# Tuning a minibinder against a Mor family protein

The target was a Mor transcription activator family protein from Comamonadaceae, or possibly one domain of it.

Target sequence: MQPIEPDRIDPIAILREELIAAGIAHGADRCEELAENVVQRYVRRLGGMPVYVRSQRARDSAKVADEIYQKFNGVNTKALAREYGKSARTVQRIILARRAAANSQR

Starting binder, 72 residues: PDELAEELLEFVRELAEEVLRRNPGNLEYVFTIGFKIVVHFALQNGVSPEEYRKLIERFYIILEEVQERENN

Here is the predicted structure of the unmutated complex.
Amino acid sequence: MQPIEPDRIDPIAILREELIAAGIAHGADRCEELAENVVQRYVRRLGGMPVYVRSQRARDSAKVADEIYQKFNGVNTKALAREYGKSARTVQRIILARRAAANSQR
Amino acid sequence: PDELAEELLEFVRELAEEVLRRNPGNLEYVFTIGFKIVVHFALQNGVSPEEYRKLIERFYIILEEVQERENN
């Protein structure tokens, strides 16, 4: 049994409502049935991360880069790559860019 | 990744075909529901503006193909 969630915006519920509204606007029959069917199929095949990710992704990338640089100990590039879901090459680029920025402040 | 975007576009194609079959001639409806799903996907997965533009371009191609099949 799922715990009761507090009132919050559910992106799938928003999609369902938008599909229903589209059916009504275009005179389609059985809009609620279609919307529910489509949403279930979407979640099954394409279920993904919460929607809050997008504008935060750019901001969080800078934050992630700073965290990677802080955790880097000279030898843990592969471990950091695994932890943050990035390639070792990407992690190395992050470290080098941050090191270059730190040196410029001197 | 690209694989998830391909799955999205296949999903949208299948949906567009089904909806157009149930609602013959209502291409605006088919476009609207497909577009809302593409937008939802783009927001959910944080696609860049360039990736979004490419998704929309491919979506239009799919709708054109679906329309051509319905006319045949």
């Amino acid at each position: 049994m799922q715990p009761i969630e507090p009132d919050r915006i559910d992106p799938i519920a928003i999609l369902r409502e938008e599909l229903i509204a589209a059916g009504i606007a275009h005179g389609a029959d059985r809009c609620e049935e279609l919307a529910e069917n489509v949403v279930q199929r979407y979640v099954r095949r394409l279920g993904g991360m919460p929607v809050y990710v997008r504008s935060q992704r750019a901001r969080d990338s800078a934050k992630v880069a700073d965290e990677i640089y802080q955790k880097f100990n000279g030898v843990n590039t592969k471990a950091l790559a695994r932890e943050y879901g990035k390639s070792a090459r990407t992690v190395q680029r992050i470290i080098l860019a941050r090191r270059a920025a730190a040196n410029s402040q001197r | 990744p690209d694989e998830l975007a391909e799955e999205l576009l296949e999903f949208v194609r299948e949906l567009a075909e089904e909806v157009l079959r149930r609602n013959p001639g209502n291409l605006e409806y088919v476009f609207t529901i497909g577009f809302k799903i593409v937008v939802h996907f783009a927001l959910q997965n944080g696609v860049s503006p360039e990736e979004y533009r490419k998704l929309i371009e491919r979506f239009y191609i799919i709708l054109e193909e679906v329309q051509e099949r319905e006319n045949n």

The target's site was mostly helical, with nonpolar residues such as L15, L19, V38 and L46 alongside Y42 and the charged E18, R41 and R45. The binder lay against it with two helices. All structures and binding effects here were computed, not measured. Each candidate was built from the baseline, the best design up to that point, and mutations always refer to the binder.

## 1. E28A, Y29F, H40F, L43K

With E28A, Y29F, H40F and L43K included, the binder was predicted to track the baseline closely. F29 kept the tyrosine's contacts with target A22, G23, H26 and A28 and added L34. F40 added target I12 to the histidine's P11, L15 and Y42. A28 only grazed the target and K43 had no stable partner. The extra packing brought no net gain, and the starting design stayed.

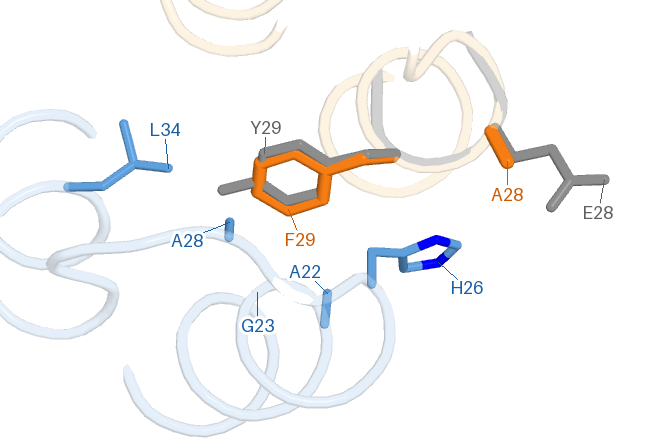
Y29F and E28A near target A22, H26 and L34, with old side chains gray, new ones orange and target residues blue. The close-ups each come from a single predicted structure, whose polar contacts are dashed; the text goes by what most predictions agree on, which may be fewer bonds.

## 2. F11Y, R22M, L43I, Q44Y

When F11Y, R22M, L43I and Q44Y were made, predicted binding went down. F11 had packed against target V38, R41, Y42, R45 and L46. Y11 hydrogen-bonded to the V38 backbone but packed only against R41 and Y42, and the pose shifted. Accommodating the hydroxyl may have cost more than was gained by removing R22's like charge near target R30 or placing Y44 on target P11.

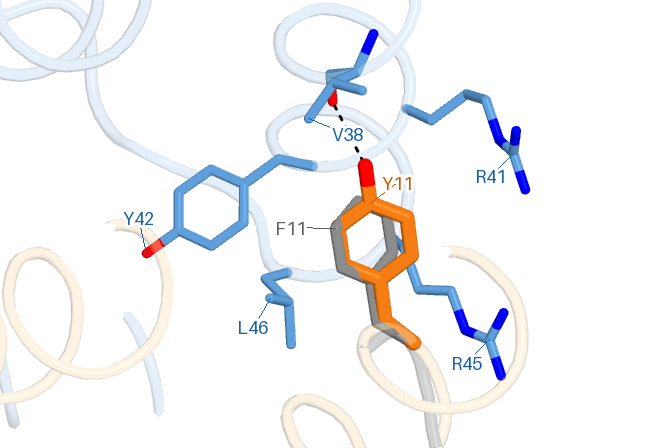
F11Y among target V38, R41, Y42, R45 and L46.

## 3. Y29L, F41N, L43Y, N45W

The binder bearing Y29L, F41N, L43Y and N45W was predicted to stick far worse than the baseline. It had no reliable pose, so new contacts could not be read. Leucine may have covered target A22 and H26 less well than a ring, though any of the four mutations could have contributed.

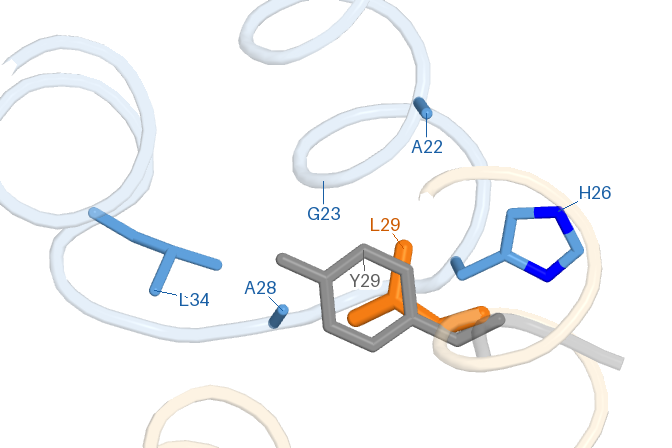
Y29L beside target A22, G23, H26 and A28.

## 4. F41Q, G46W

With F41Q and G46W, the binder was expected to underperform the baseline badly. Its placement was uncertain. F41 had only brushed target Y42 and G46 had no stable contact, so lost contacts explained little. Removing a nonpolar ring or crowding a loop glycine's position may have disturbed the binder's own shape.

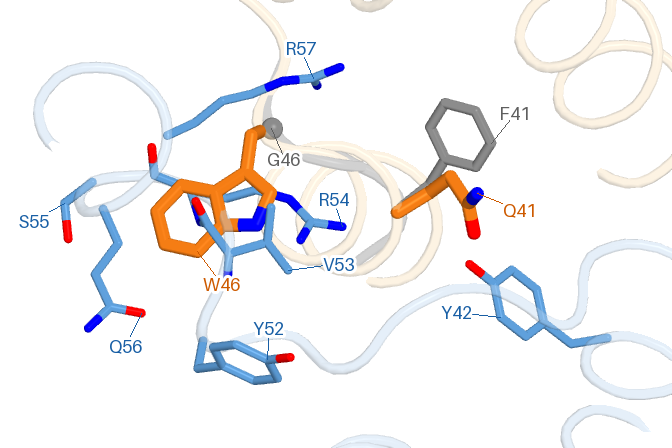
F41Q and G46W with target Y42 and R54.

## 5. E18Q, F41K

Making E18Q and F41K sent predicted binding sharply down. No dependable pose emerged. Neutral glutamine could not reproduce binder E18's salt bridge with target R41. This was also the third polar replacement of F41 in a heavily penalized candidate, though none was tested alone.

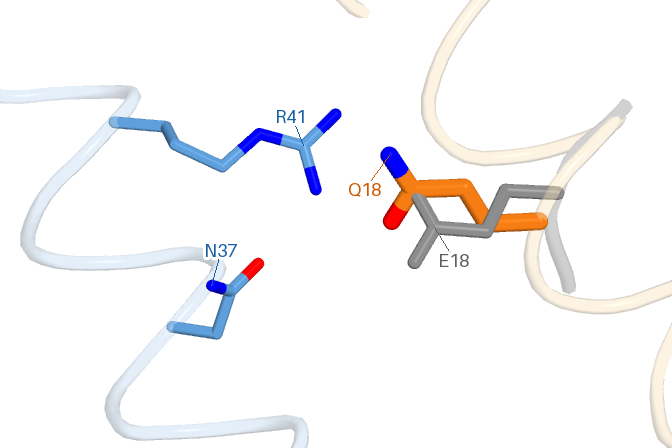
E18Q near target N37 and R41.

## 6. E28S, I33M, H40W, Q44M

The binder carrying E28S, I33M, H40W and Q44M was predicted to hold on far more weakly than the baseline. The model could not place it confidently. Tryptophan may have been too large for the space by target P11, L15 and Y42, but I33M also altered a contact with target L19.

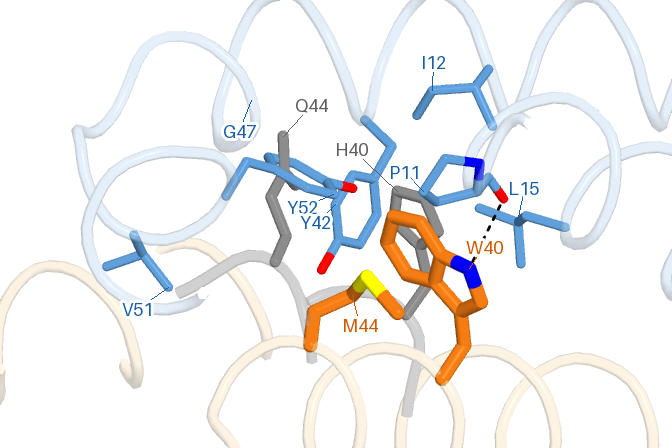
H40W and Q44M near target P11, I12, L15 and Y42.

## 7. E14R, L43Y

With E14R and L43Y present, predicted binding fell far short of the baseline. The pose was unresolved. E14 had formed a salt bridge with target R45, so the charge reversal probably turned attraction into repulsion. L43Y, shared with candidate 3, could not be ruled out.

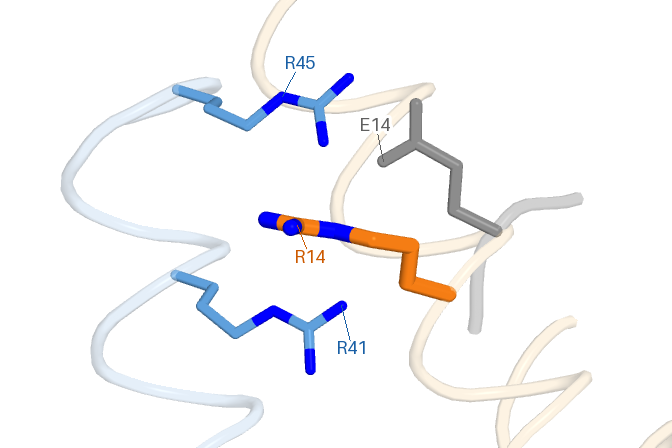
E14R beside target R41 and R45.

## 8. Y29F, I33V, H40F, L43R

After Y29F, I33V, H40F and L43R, predicted binding stayed about level. The phenylalanines again reached target L34 and I12, V33 still met target L19, and R43 had no stable partner. Binder I37 gained target L15 and V38 while F11 lost V38, perhaps an even trade. The baseline was unchanged.

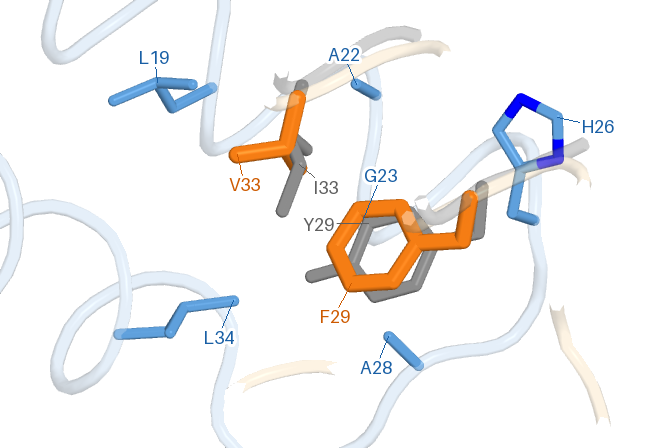
Y29F and I33V near target L19, A22, H26 and L34.

## 9. F11L, A42G

The binder bearing F11L and A42G was predicted to stick much worse than the baseline. It lacked a trustworthy pose. Leucine probably could not span the target surface from V38 to L46 as the ring had, and glycine may have weakened the binder's second helix.

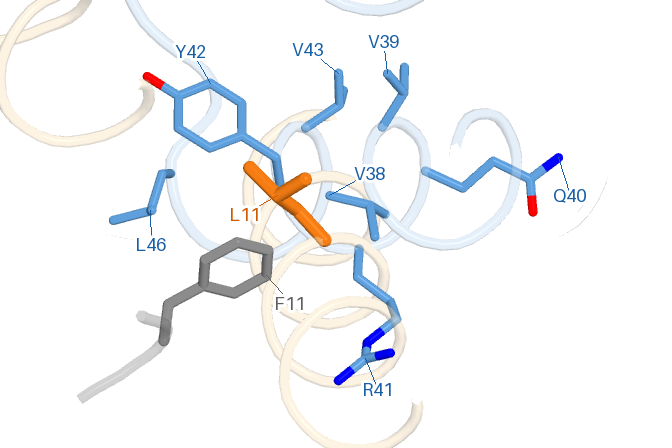
F11L among target V38, R41, Y42 and L46.

## 10. L43M, Q44Y

With L43M and Q44Y included, the binder was expected to match the baseline. Y44 packed against target P11, where glutamine had only skimmed the surface, and M43 made no lasting contact. Binder H40 gained a hydrogen bond to the P11 backbone but lost target Y42, and F11 lost target R45. The tie suggested that Q44Y alone had not caused candidate 2's decline. Neither mutation was kept.

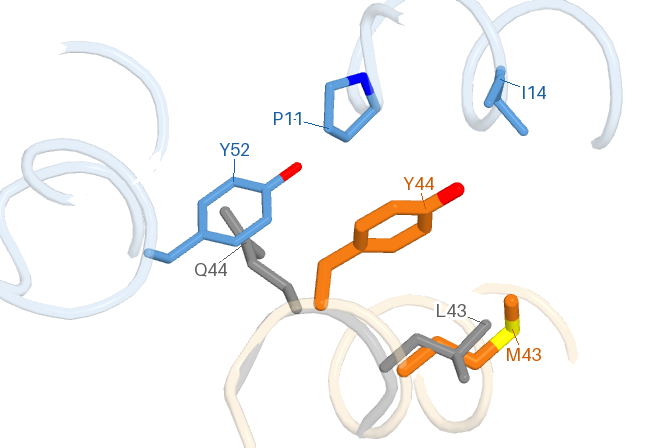
Q44Y and L43M with target P11, I14 and Y52.

## 11. E28R, N45V

When E28R and N45V were made, predicted binding dropped steeply. No convincing pose was found. The original residues had only grazed target H26 and R54, respectively, so the contacts did not explain the drop.

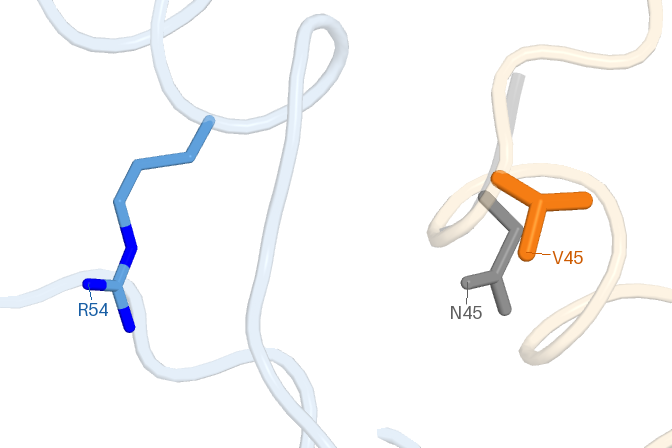
N45V near target R54.

## 12. V19Y, E28T, A42V, G46P

The binder carrying V19Y, E28T, A42V and G46P was predicted to grip less well than the baseline. V19 had packed against target L34, whereas Y19 met V38. Binder F11 lost V38 and E7 lost target L46, suggesting that the larger ring disrupted packing along the first helix. T28 gained a firmer contact with target H26, while V42 and P46 found no partners.

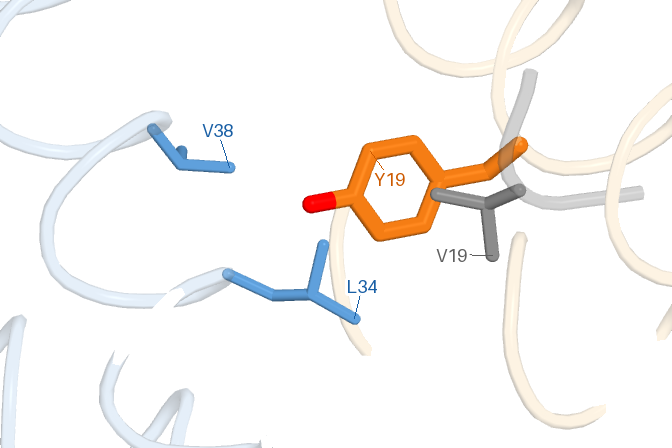
V19Y beside target L34 and V38.

## 13. L8K, I37R

With L8K and I37R, the binder was expected to trail the baseline by a wide margin. It had no credible pose. L8 had packed against target L46 and I37 against target Y42. Both mutations put positive charge into these packing sites, probably a poor fit on a face already carrying arginines.

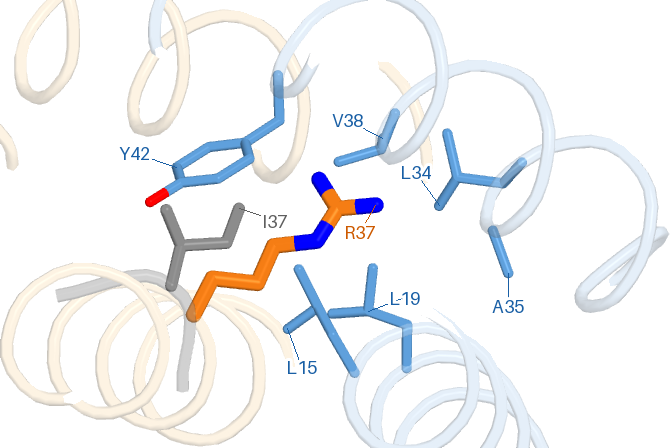
I37R among target L15, L19, V38 and Y42.

## 14. F11P, I37R

Making F11P and I37R lowered predicted binding greatly. The pose was uncertain. Proline removed the broadly packed ring and, lacking a backbone NH, may have distorted the first helix. R37 again put a charge where isoleucine had met target Y42.

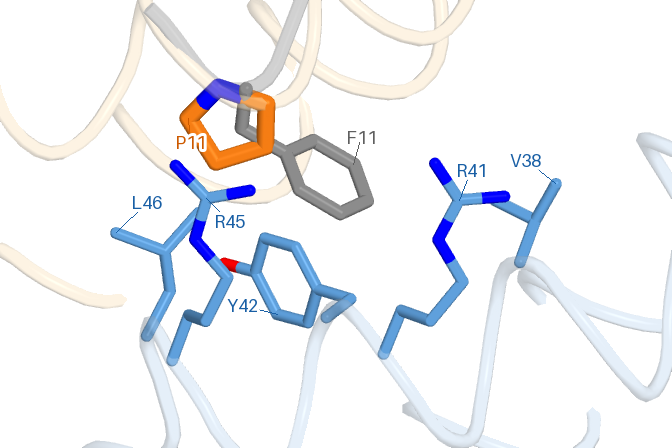
F11P near target V38, Y42, R45 and L46.

## 15. H40F, N72Q

The binder bearing H40F and N72Q was predicted to stick better than the baseline, and it became the new one. F40 kept target P11, L15 and Y42 and added I12, while binder K36 gained target A22 and I37 gained target L15. Position 72 had no stable contact before or after, so the likelier cause was a nonpolar ring suiting this greasy patch. In candidates 1 and 8, the accompanying mutations may have masked that benefit.

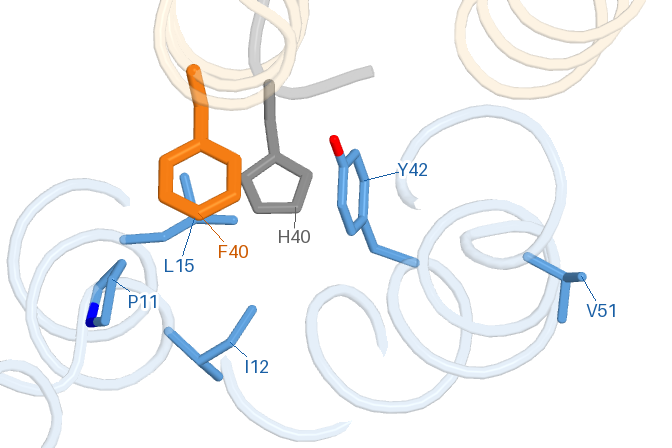
H40F against target P11, I12, L15 and Y42.

## 16. E10D, F11M, E18D, I37E

With E10D, F11M, E18D and I37E added, the binder was expected to underperform the new baseline severely. It could not be placed reliably. E10 and E18 had paired with target R45 and R41, which shorter aspartates might not reach. Methionine removed the ring at 11, and E37 put a charge where isoleucine had touched target L15, L19 and Y42.

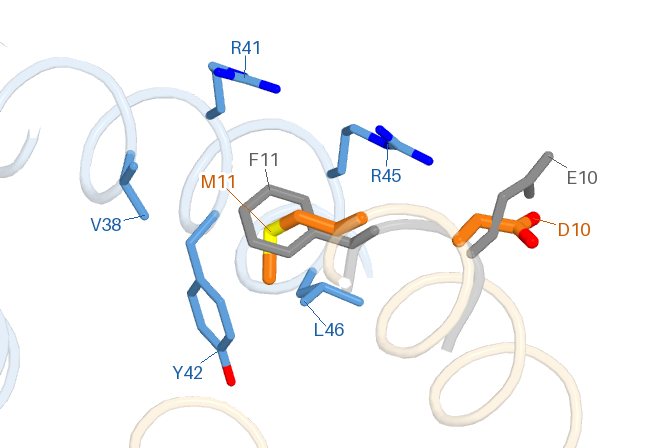
F11M and E10D near target R41, Y42 and R45.

## 17. A5E, L15I, A16M, I33V

When A5E, L15I, A16M and I33V were made, predicted binding went up, and all four were carried forward. I15 met target V38 as leucine had, while E5 and M16 made no lasting contact. V33 only grazed target L19, and binder I37 lost target L15. The contacts did not account for the gain, and no single mutation could be credited.

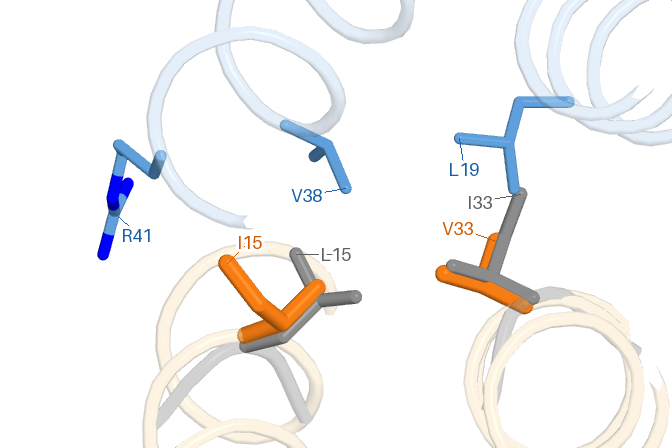
L15I and I33V with target L19, V38 and R41.

## 18. L4F, L8Y, E28T, K36I

The binder bearing L4F, L8Y, E28T and K36I was predicted to stick far worse than the baseline. I36 packed against target E18 and L19 but gave up lysine's salt bridge to E18 and its contact with A22. Y8 kept target L46, F4 found no partner, and T28 met target H26. Binder F11 also lost target V38 and I37 lost target Y42, so both charge pairing and central packing may have suffered.

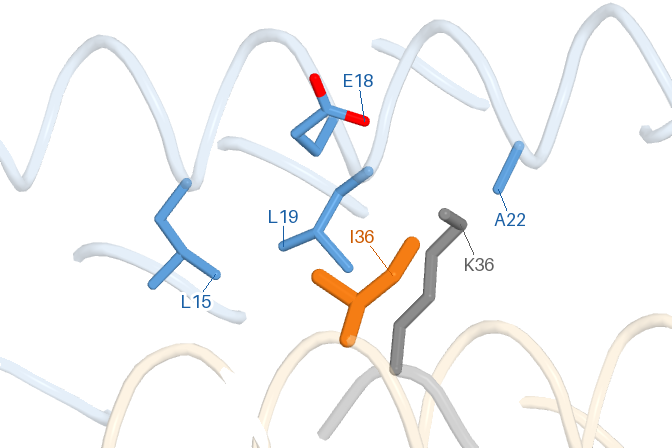
K36I near target L15, E18, L19 and A22.

## What the predictions favor

Candidate 17 was the best overall. It carried A5E, L15I, A16M, I33V, H40F and N72Q, had a confidently modelled interface, and was predicted to bind far better than the start.

Final sequence: PDELEEELLEFVREIMEEVLRRNPGNLEYVFTVGFKIVVFFALQNGVSPEEYRKLIERFYIILEEVQERENQ

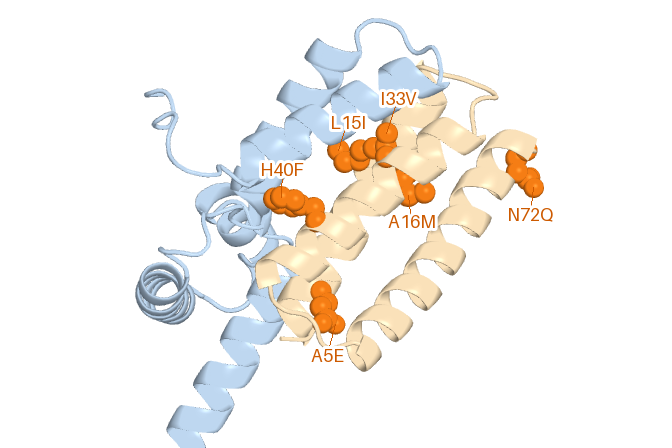
The final complex, with the target pale blue, the binder pale orange and the mutated side chains as orange spheres.

Because mutations always came in groups, the preferences at single positions are inferences. The predictions favored three aromatic anchors on the binder: F11 across target V38, R41, Y42, R45 and L46; F40 on target P11, I12, L15 and Y42; and tyrosine or phenylalanine at 29, by target A22 and H26. Between and beside them, aliphatic residues at binder positions 8, 15, 19 and 37 covered target L46, V38, L34 and Y42, respectively.

Around that core, the predictions favored complementary charges: binder E7 and E14 for target R45, binder E18 for target R41, and binder K36 for target E18. They argued against replacing F11, putting charge at 8 or 37, using bulky rings such as tyrosine at 19 or tryptophan at 40, breaking the salt bridges, or making binder F41 polar, even though it scarcely touched the target.